Fitting a nanobody to an Ig-like domain

A proline, its side chain closed into a rigid ring, sits in a loop of our target, an Ig-like domain-containing protein from Actinomycetes. The surrounding site mixes loops with strands and includes two tryptophans. The binder is a 113-residue nanobody.

Target sequence: MLNRAQFVRRTAATVAGVALAATGFGVAGALQANAAVTQPVAAPVAVKTITIKSDKATAKAWAKVSFSGKTTGIAKNTVVQVQRFENGKWVNFPATTKVTAKSTYSVWVQSGRVGVNKFRVLSAKTASAAVNVTITK

Starting nanobody: EVQLVESGGGVVQPGGSLRLSCVASRITVKDRYMAWYRQTPGNQRDWLATIASGSGTLYADSVKGRFTVSRDNAKNTVYLQMNSLRPEDTALYYCRDMPKSYWGQGTLVTVSS

Every structure and effect described here comes from computer prediction, not measurement. Residues are numbered sequentially along each chain, not by an antibody scheme. Each round makes one swap in the running best, beginning with the starting nanobody, which the model cannot place on the target with confidence.

Round 1. In the computational model, does S55R tighten or loosen the complex with the target? Prediction: It loosens the complex. The swap puts a long, positively charged arginine in place of a small serine in the binder's CDR2 loop. Neither version settles into a reliable pose, so there are no contacts to explain the drop. Ser55 stays.

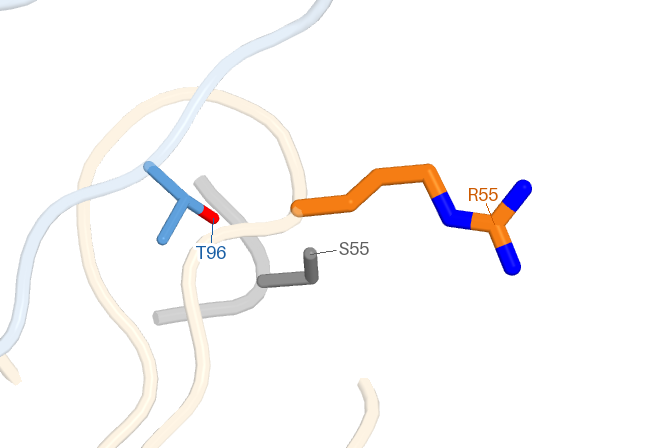
S55R near the target's Thr96, with the old side chain in gray, the new one in orange and the target in blue. Here and below, any dashes link polar atoms that lie close in one sampled model; only those that persist from model to model count as bonds in the text.

Round 2. Hypothetically, would S55D make this binder worse at binding the target or better? Prediction: Better. The binder's new Asp55 makes no consistent contact with the target, so any benefit is probably indirect. The target is rich in lysine and arginine, which might favor a negative charge here over a positive one. S55D joins the running best.

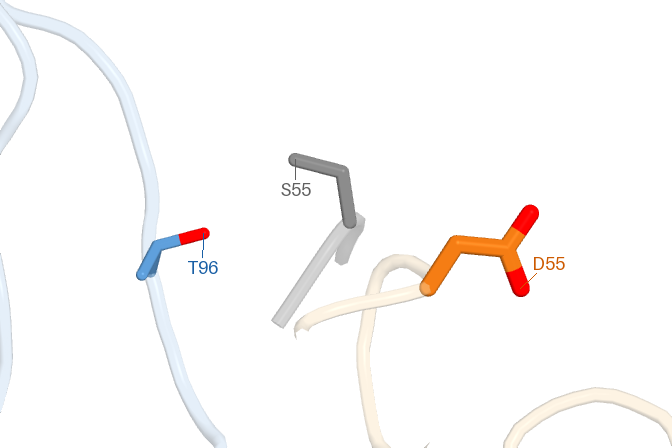
S55D, shown with the target's Thr96.

Round 3. After L58A, is the binder expected to bind the target more or less avidly? Prediction: Much more avidly, it seems. The binder's Leu58, in CDR2, lies against the target's Asn92 and Pro94, while alanine touches only Pro94. Nearby, the binder's Ser53 gains a backbone-to-backbone hydrogen bond with that proline. Trimming the side chain plausibly lets the two backbones meet. L58A is carried forward.

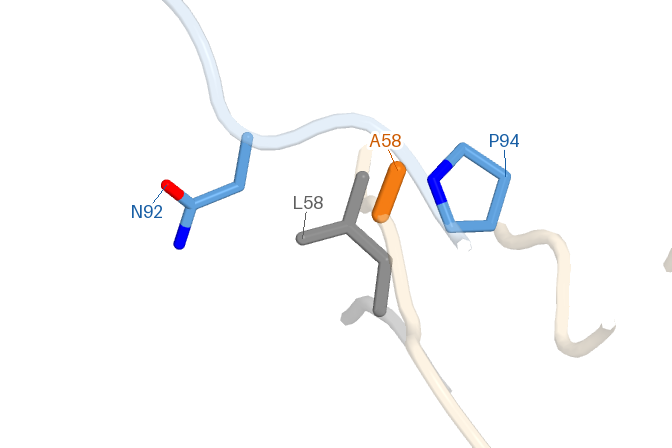
L58A beside the target's Asn92 and Pro94.

Round 4. Does the K30G variant enhance modelled binding to the target? Prediction: No, binding is about the same. Position 30 is in the binder's CDR1, and neither lysine nor glycine keeps up any contact with the target from there. That may be why losing a long, charged side chain matters so little. The running best keeps Lys30.

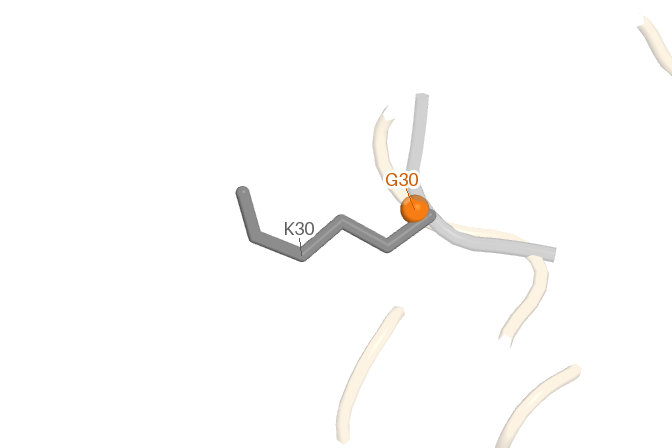
K30G, with no target residue close enough to be drawn.

Round 5. Any predicted binding penalty from A58E? Prediction: Yes, a large one. The binder's Ala58 rests its methyl group on the target's Pro94, and with glutamate there the model no longer finds a dependable pose. A proline ring offers nothing to satisfy a charge, and the extra length may crowd the spot. Ala58 stays.

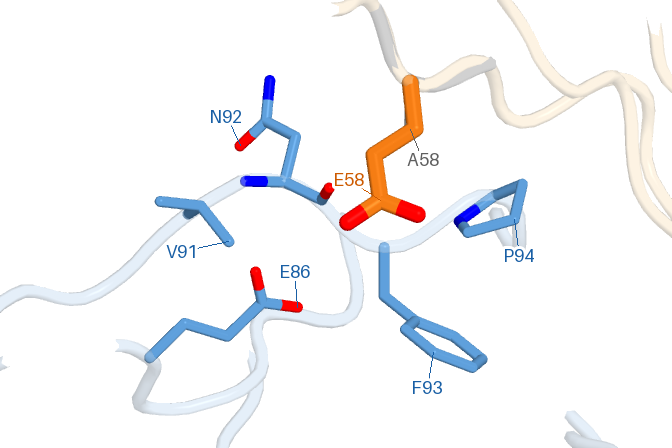
A58E laid onto the earlier design's pose, near target residues including Glu86, Asn92 and Pro94.

Round 6. True or false: T50V makes the nanobody a weaker binder in the model. Prediction: True, it becomes much weaker. Valine is nearly threonine's shape, with a methyl in place of the hydroxyl, and either one at this CDR2 position touches the target's Pro94. Yet the pose shifts, and the binder's Tyr33 loses its own contact with that proline. The hydroxyl may help hold the binding surface in shape, though the contacts don't show how. Thr50 stays.

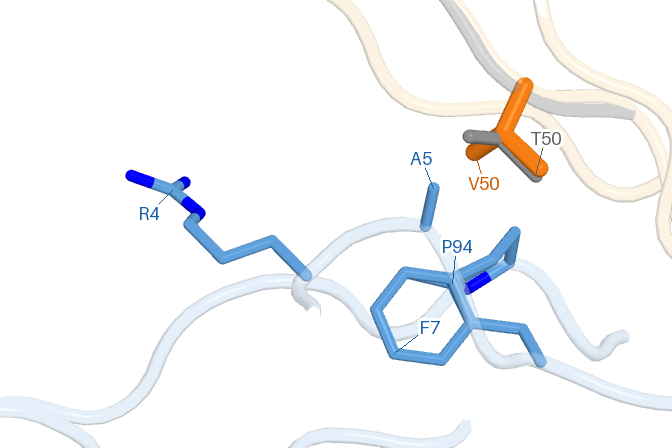
T50V, with the old binder laid onto the new pose and the target's Arg4, Ala5, Phe7 and Pro94 drawn.

Round 7. Does G56L tighten or loosen the computed complex? Prediction: It loosens the complex greatly. The binder's Gly56, in CDR2, just grazes the target's Pro94, Ala95 and Thr96. With leucine, no trustworthy pose emerges. There may be no room for a large side chain, or the loop may need a backbone bend that comes easily only to glycine. The swap is dropped.

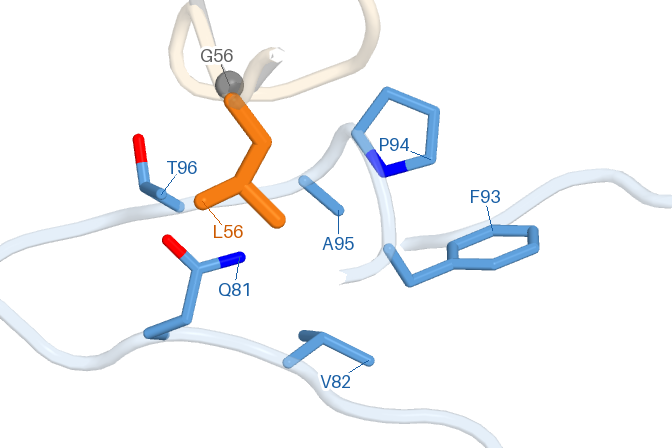
G56L laid onto the earlier design's pose, near target residues including Pro94, Ala95 and Thr96.

Round 8. Hypothetically, would A58G make binding worse or better? Prediction: Far worse. Glycine removes the methyl group that the binder's Ala58 sets against the target's Pro94, and the binder's placement becomes uncertain. Shrinking this residue helps in round 3, but apparently only to a point: some nonpolar contact seems necessary, and glycine may also make the backbone too flexible. Ala58 is retained.

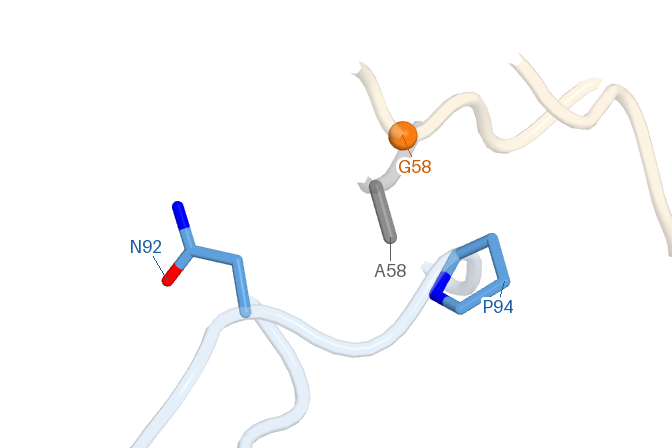
A58G beside the target's Asn92 and Pro94.

Round 9. After Y33H, is the binder expected to bind more or less avidly? Prediction: Much less avidly, it seems. The binder's Tyr33, in CDR1, nestles against the target's Trp62, Phe93, Pro94, Trp108 and Gln110, and hydrogen-bonds to the Gln110 backbone. The histidine variant has no well-defined pose. Its smaller, more polar ring probably cannot cover this broad, largely aromatic patch. Tyr33 stays.

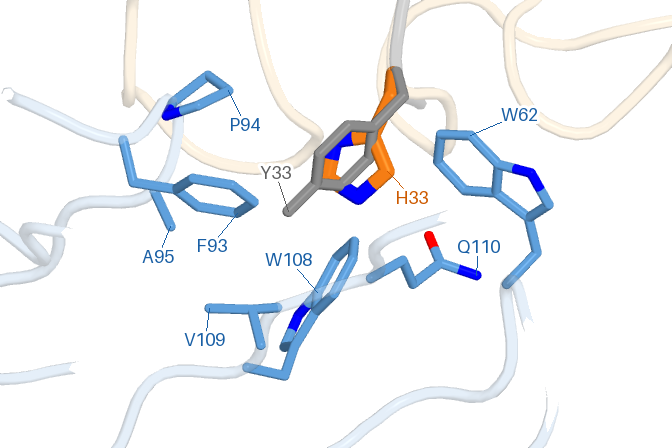
Y33H laid onto the earlier design's pose, among target residues including Trp62, Phe93, Pro94, Trp108 and Gln110.

Round 10. Does the S53P variant enhance modelled binding? Prediction: No, it reduces binding sharply. The binder's Ser53 pairs its backbone with those of the target's Pro94 and Thr96, lies against Ala95 and Trp108, and hydrogen-bonds to the Trp108 backbone. With proline, the model cannot dock the binder convincingly. Proline has neither a backbone NH nor a hydroxyl to donate, so it likely breaks this network. Ser53 stays.

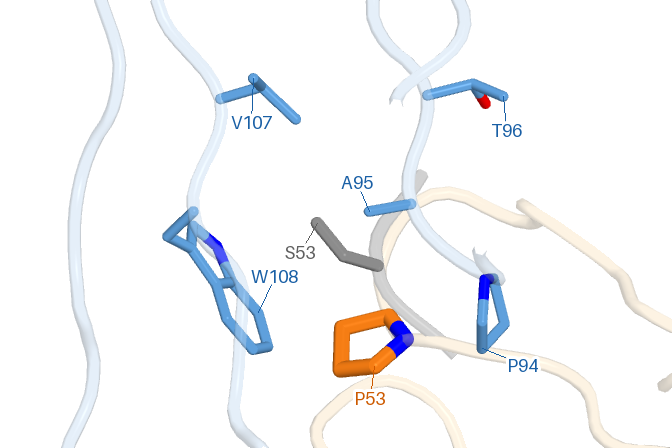
S53P laid onto the earlier design's pose, near target residues including Pro94, Thr96 and Trp108.

Round 11. Any predicted binding penalty from Y33W? Prediction: None to speak of, and no bonus either. Tryptophan at binder position 33 meets the same five target residues as tyrosine. The hydrogen bond to the target's Gln110 backbone disappears, while the binder's Ser53 gains one to the target's Trp108. This suggests that a large aromatic ring matters more here than tyrosine's hydroxyl. The running best keeps Tyr33.

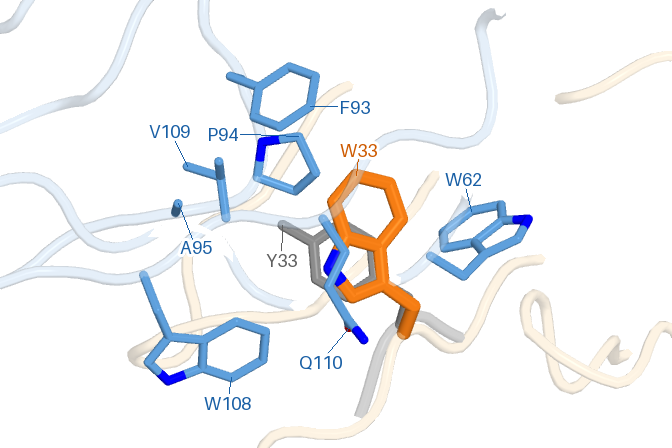
Y33W among target residues including Trp62, Phe93, Pro94, Trp108 and Gln110.

Round 12. True or false: G56I makes the nanobody a weaker binder in the model. Prediction: True, it becomes much weaker. Isoleucine presses on the target's Pro94, which glycine only brushes, and the pose moves. The binder's Tyr33 gains hydrogen bonds to the target's Pro94 and Gln110 but loses touch with Trp62 and Phe93, and the binder's Asp31 comes off the target's Trp108. Bulk at position 56 seems to pry the binder from the aromatic patch. Gly56 stays.

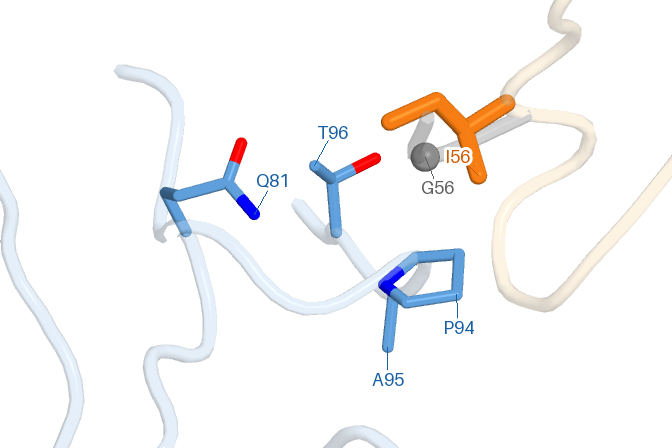
G56I near the target's Gln81, Pro94, Ala95 and Thr96.

Round 13. In the model, does Y33E tighten or loosen the complex? Prediction: It loosens the complex severely. Glutamate replaces the binder's ring with a flexible, charged side chain, and no clear pose remains. A carboxylate is presumably a poor partner for the target's Trp62, Phe93, Pro94 and Trp108, which fits the results with histidine and tryptophan. The swap is discarded.

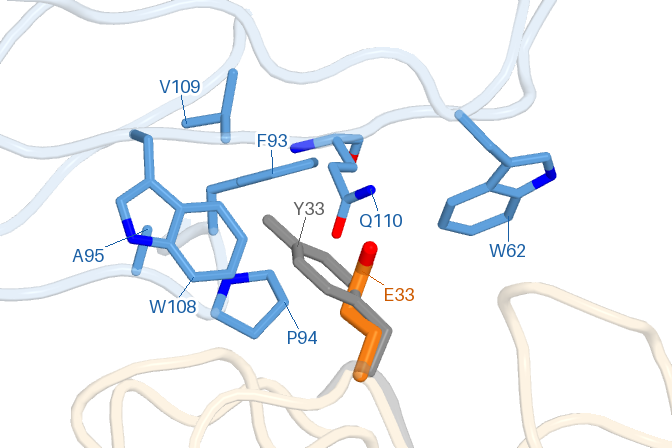
Y33E laid onto the earlier design's pose, among target residues including Trp62, Phe93, Pro94 and Trp108.

Round 14. Hypothetically, would S53E make binding worse or better? Prediction: Far worse. Unlike proline, glutamate keeps the backbone NH at binder position 53, yet the pose is again uncertain. So the side chain appears to matter too. Serine is small enough to tuck against the target's Ala95 and Trp108 and can donate a hydrogen bond, whereas glutamate is long and normally only accepts them. Ser53 remains.

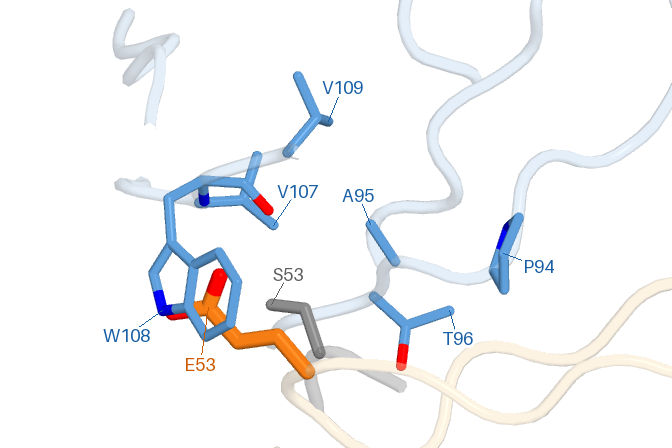
S53E laid onto the earlier design's pose, near target residues including Ala95, Thr96 and Trp108.

Round 15. After A52G, is the binder expected to bind more or less avidly? Prediction: Much more avidly, it seems. The binder's Ala52, in CDR2, sits against the target's Pro94, while glycine only skims it. The binder's Tyr33 now hydrogen-bonds to the Pro94 backbone, perhaps because the missing methyl leaves room. That bond also appears with G56I, so it probably helps only when the rest of the interface holds. A52G joins the running best.

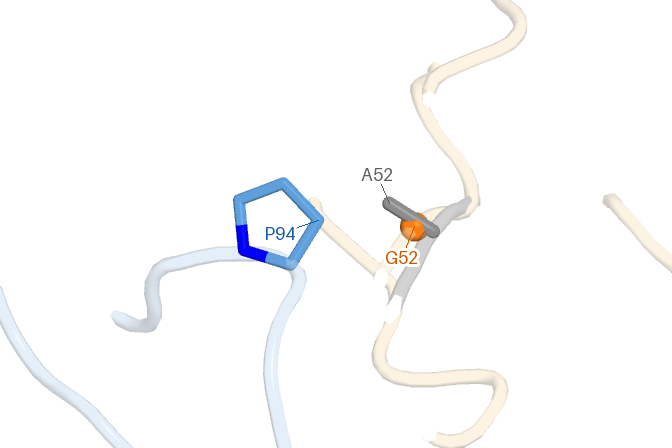
A52G beside the target's Pro94.

Round 16. Does the A58L variant enhance modelled binding? Prediction: No, it reduces binding. This swap restores the binder's original leucine, now with Gly52 in place. Both leucine and alanine touch the target's Pro94, so the contacts alone don't explain the loss. The result agrees with round 3, though, and suggests that leucine is bigger than this spot comfortably takes. Ala58 stays.

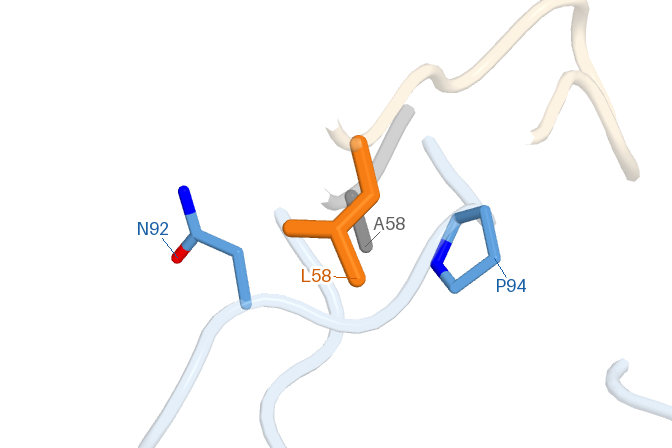
A58L beside the target's Asn92 and Pro94.

Round 17. Any predicted binding penalty from G54D? Prediction: Yes, a penalty. The binder's Gly54, in CDR2, uses its backbone to hydrogen-bond to the target's Thr96. Aspartate loses that bond and makes only glancing contact with the target's Thr96 and Thr97. The binder's Ser53 gains a hydrogen bond to the target's Trp108, but that apparently does not compensate. Glycine likely allows the turn that reaches Thr96, and it stays.

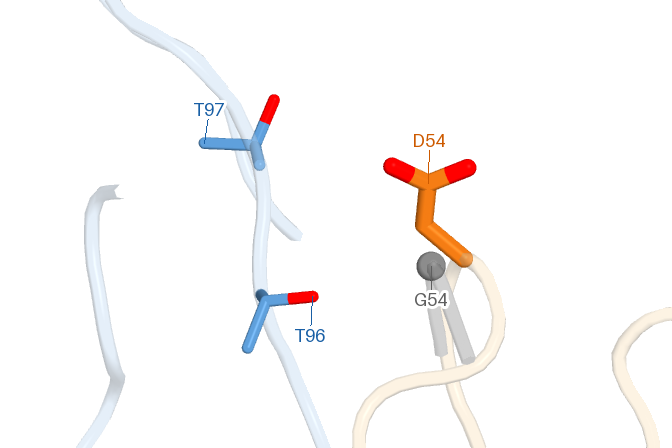
G54D near the target's Thr96 and Thr97.

The best design overall is the one from round 15, carrying A52G, S55D and L58A. It is predicted to bind far better than the starting nanobody, and the model is confident of its interface.

Final nanobody: EVQLVESGGGVVQPGGSLRLSCVASRITVKDRYMAWYRQTPGNQRDWLATIGSGDGTAYADSVKGRFTVSRDNAKNTVYLQMNSLRPEDTALYYCRDMPKSYWGQGTLVTVSS

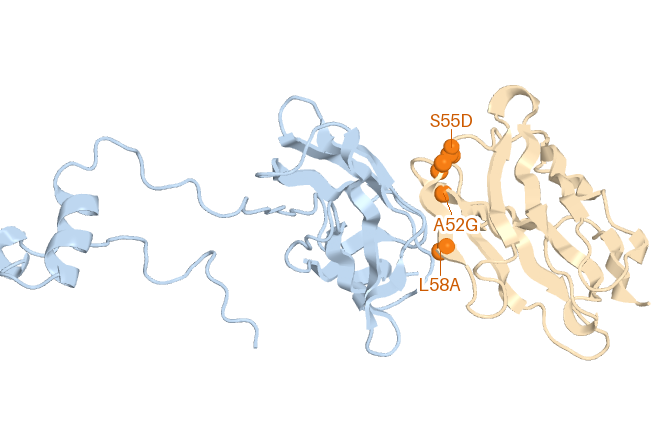
The whole final complex, with the target in pale blue, the binder in pale orange and the side chains that differ from the start as orange spheres.

So what does this target want? The predictions favor a binder that closes around the target's Pro94 and covers the neighboring aromatic patch. That takes a large aromatic ring at binder position 33, either tyrosine or tryptophan. The binder's Asp31 adds contact with the target's Trp108, and its CDR3 residues Met98 and Pro99 rest on the target's Trp62, though none of these three is varied here.

In the binder's CDR2, the predictions favor small residues: Ser53 and Gly54 to hydrogen-bond with the target's Pro94 to Thr96 stretch, glycines at 52 and 56 to leave room, and Thr50 and Ala58 to touch the proline. Aspartate is preferred at 55, even without a steady contact. The swaps to avoid, by these predictions, are bulk at 56 or 58, glycine at 58, valine at 50, proline at 53, histidine at 33, arginine at 55, and an acidic side chain at 33, 53, 54 or 58.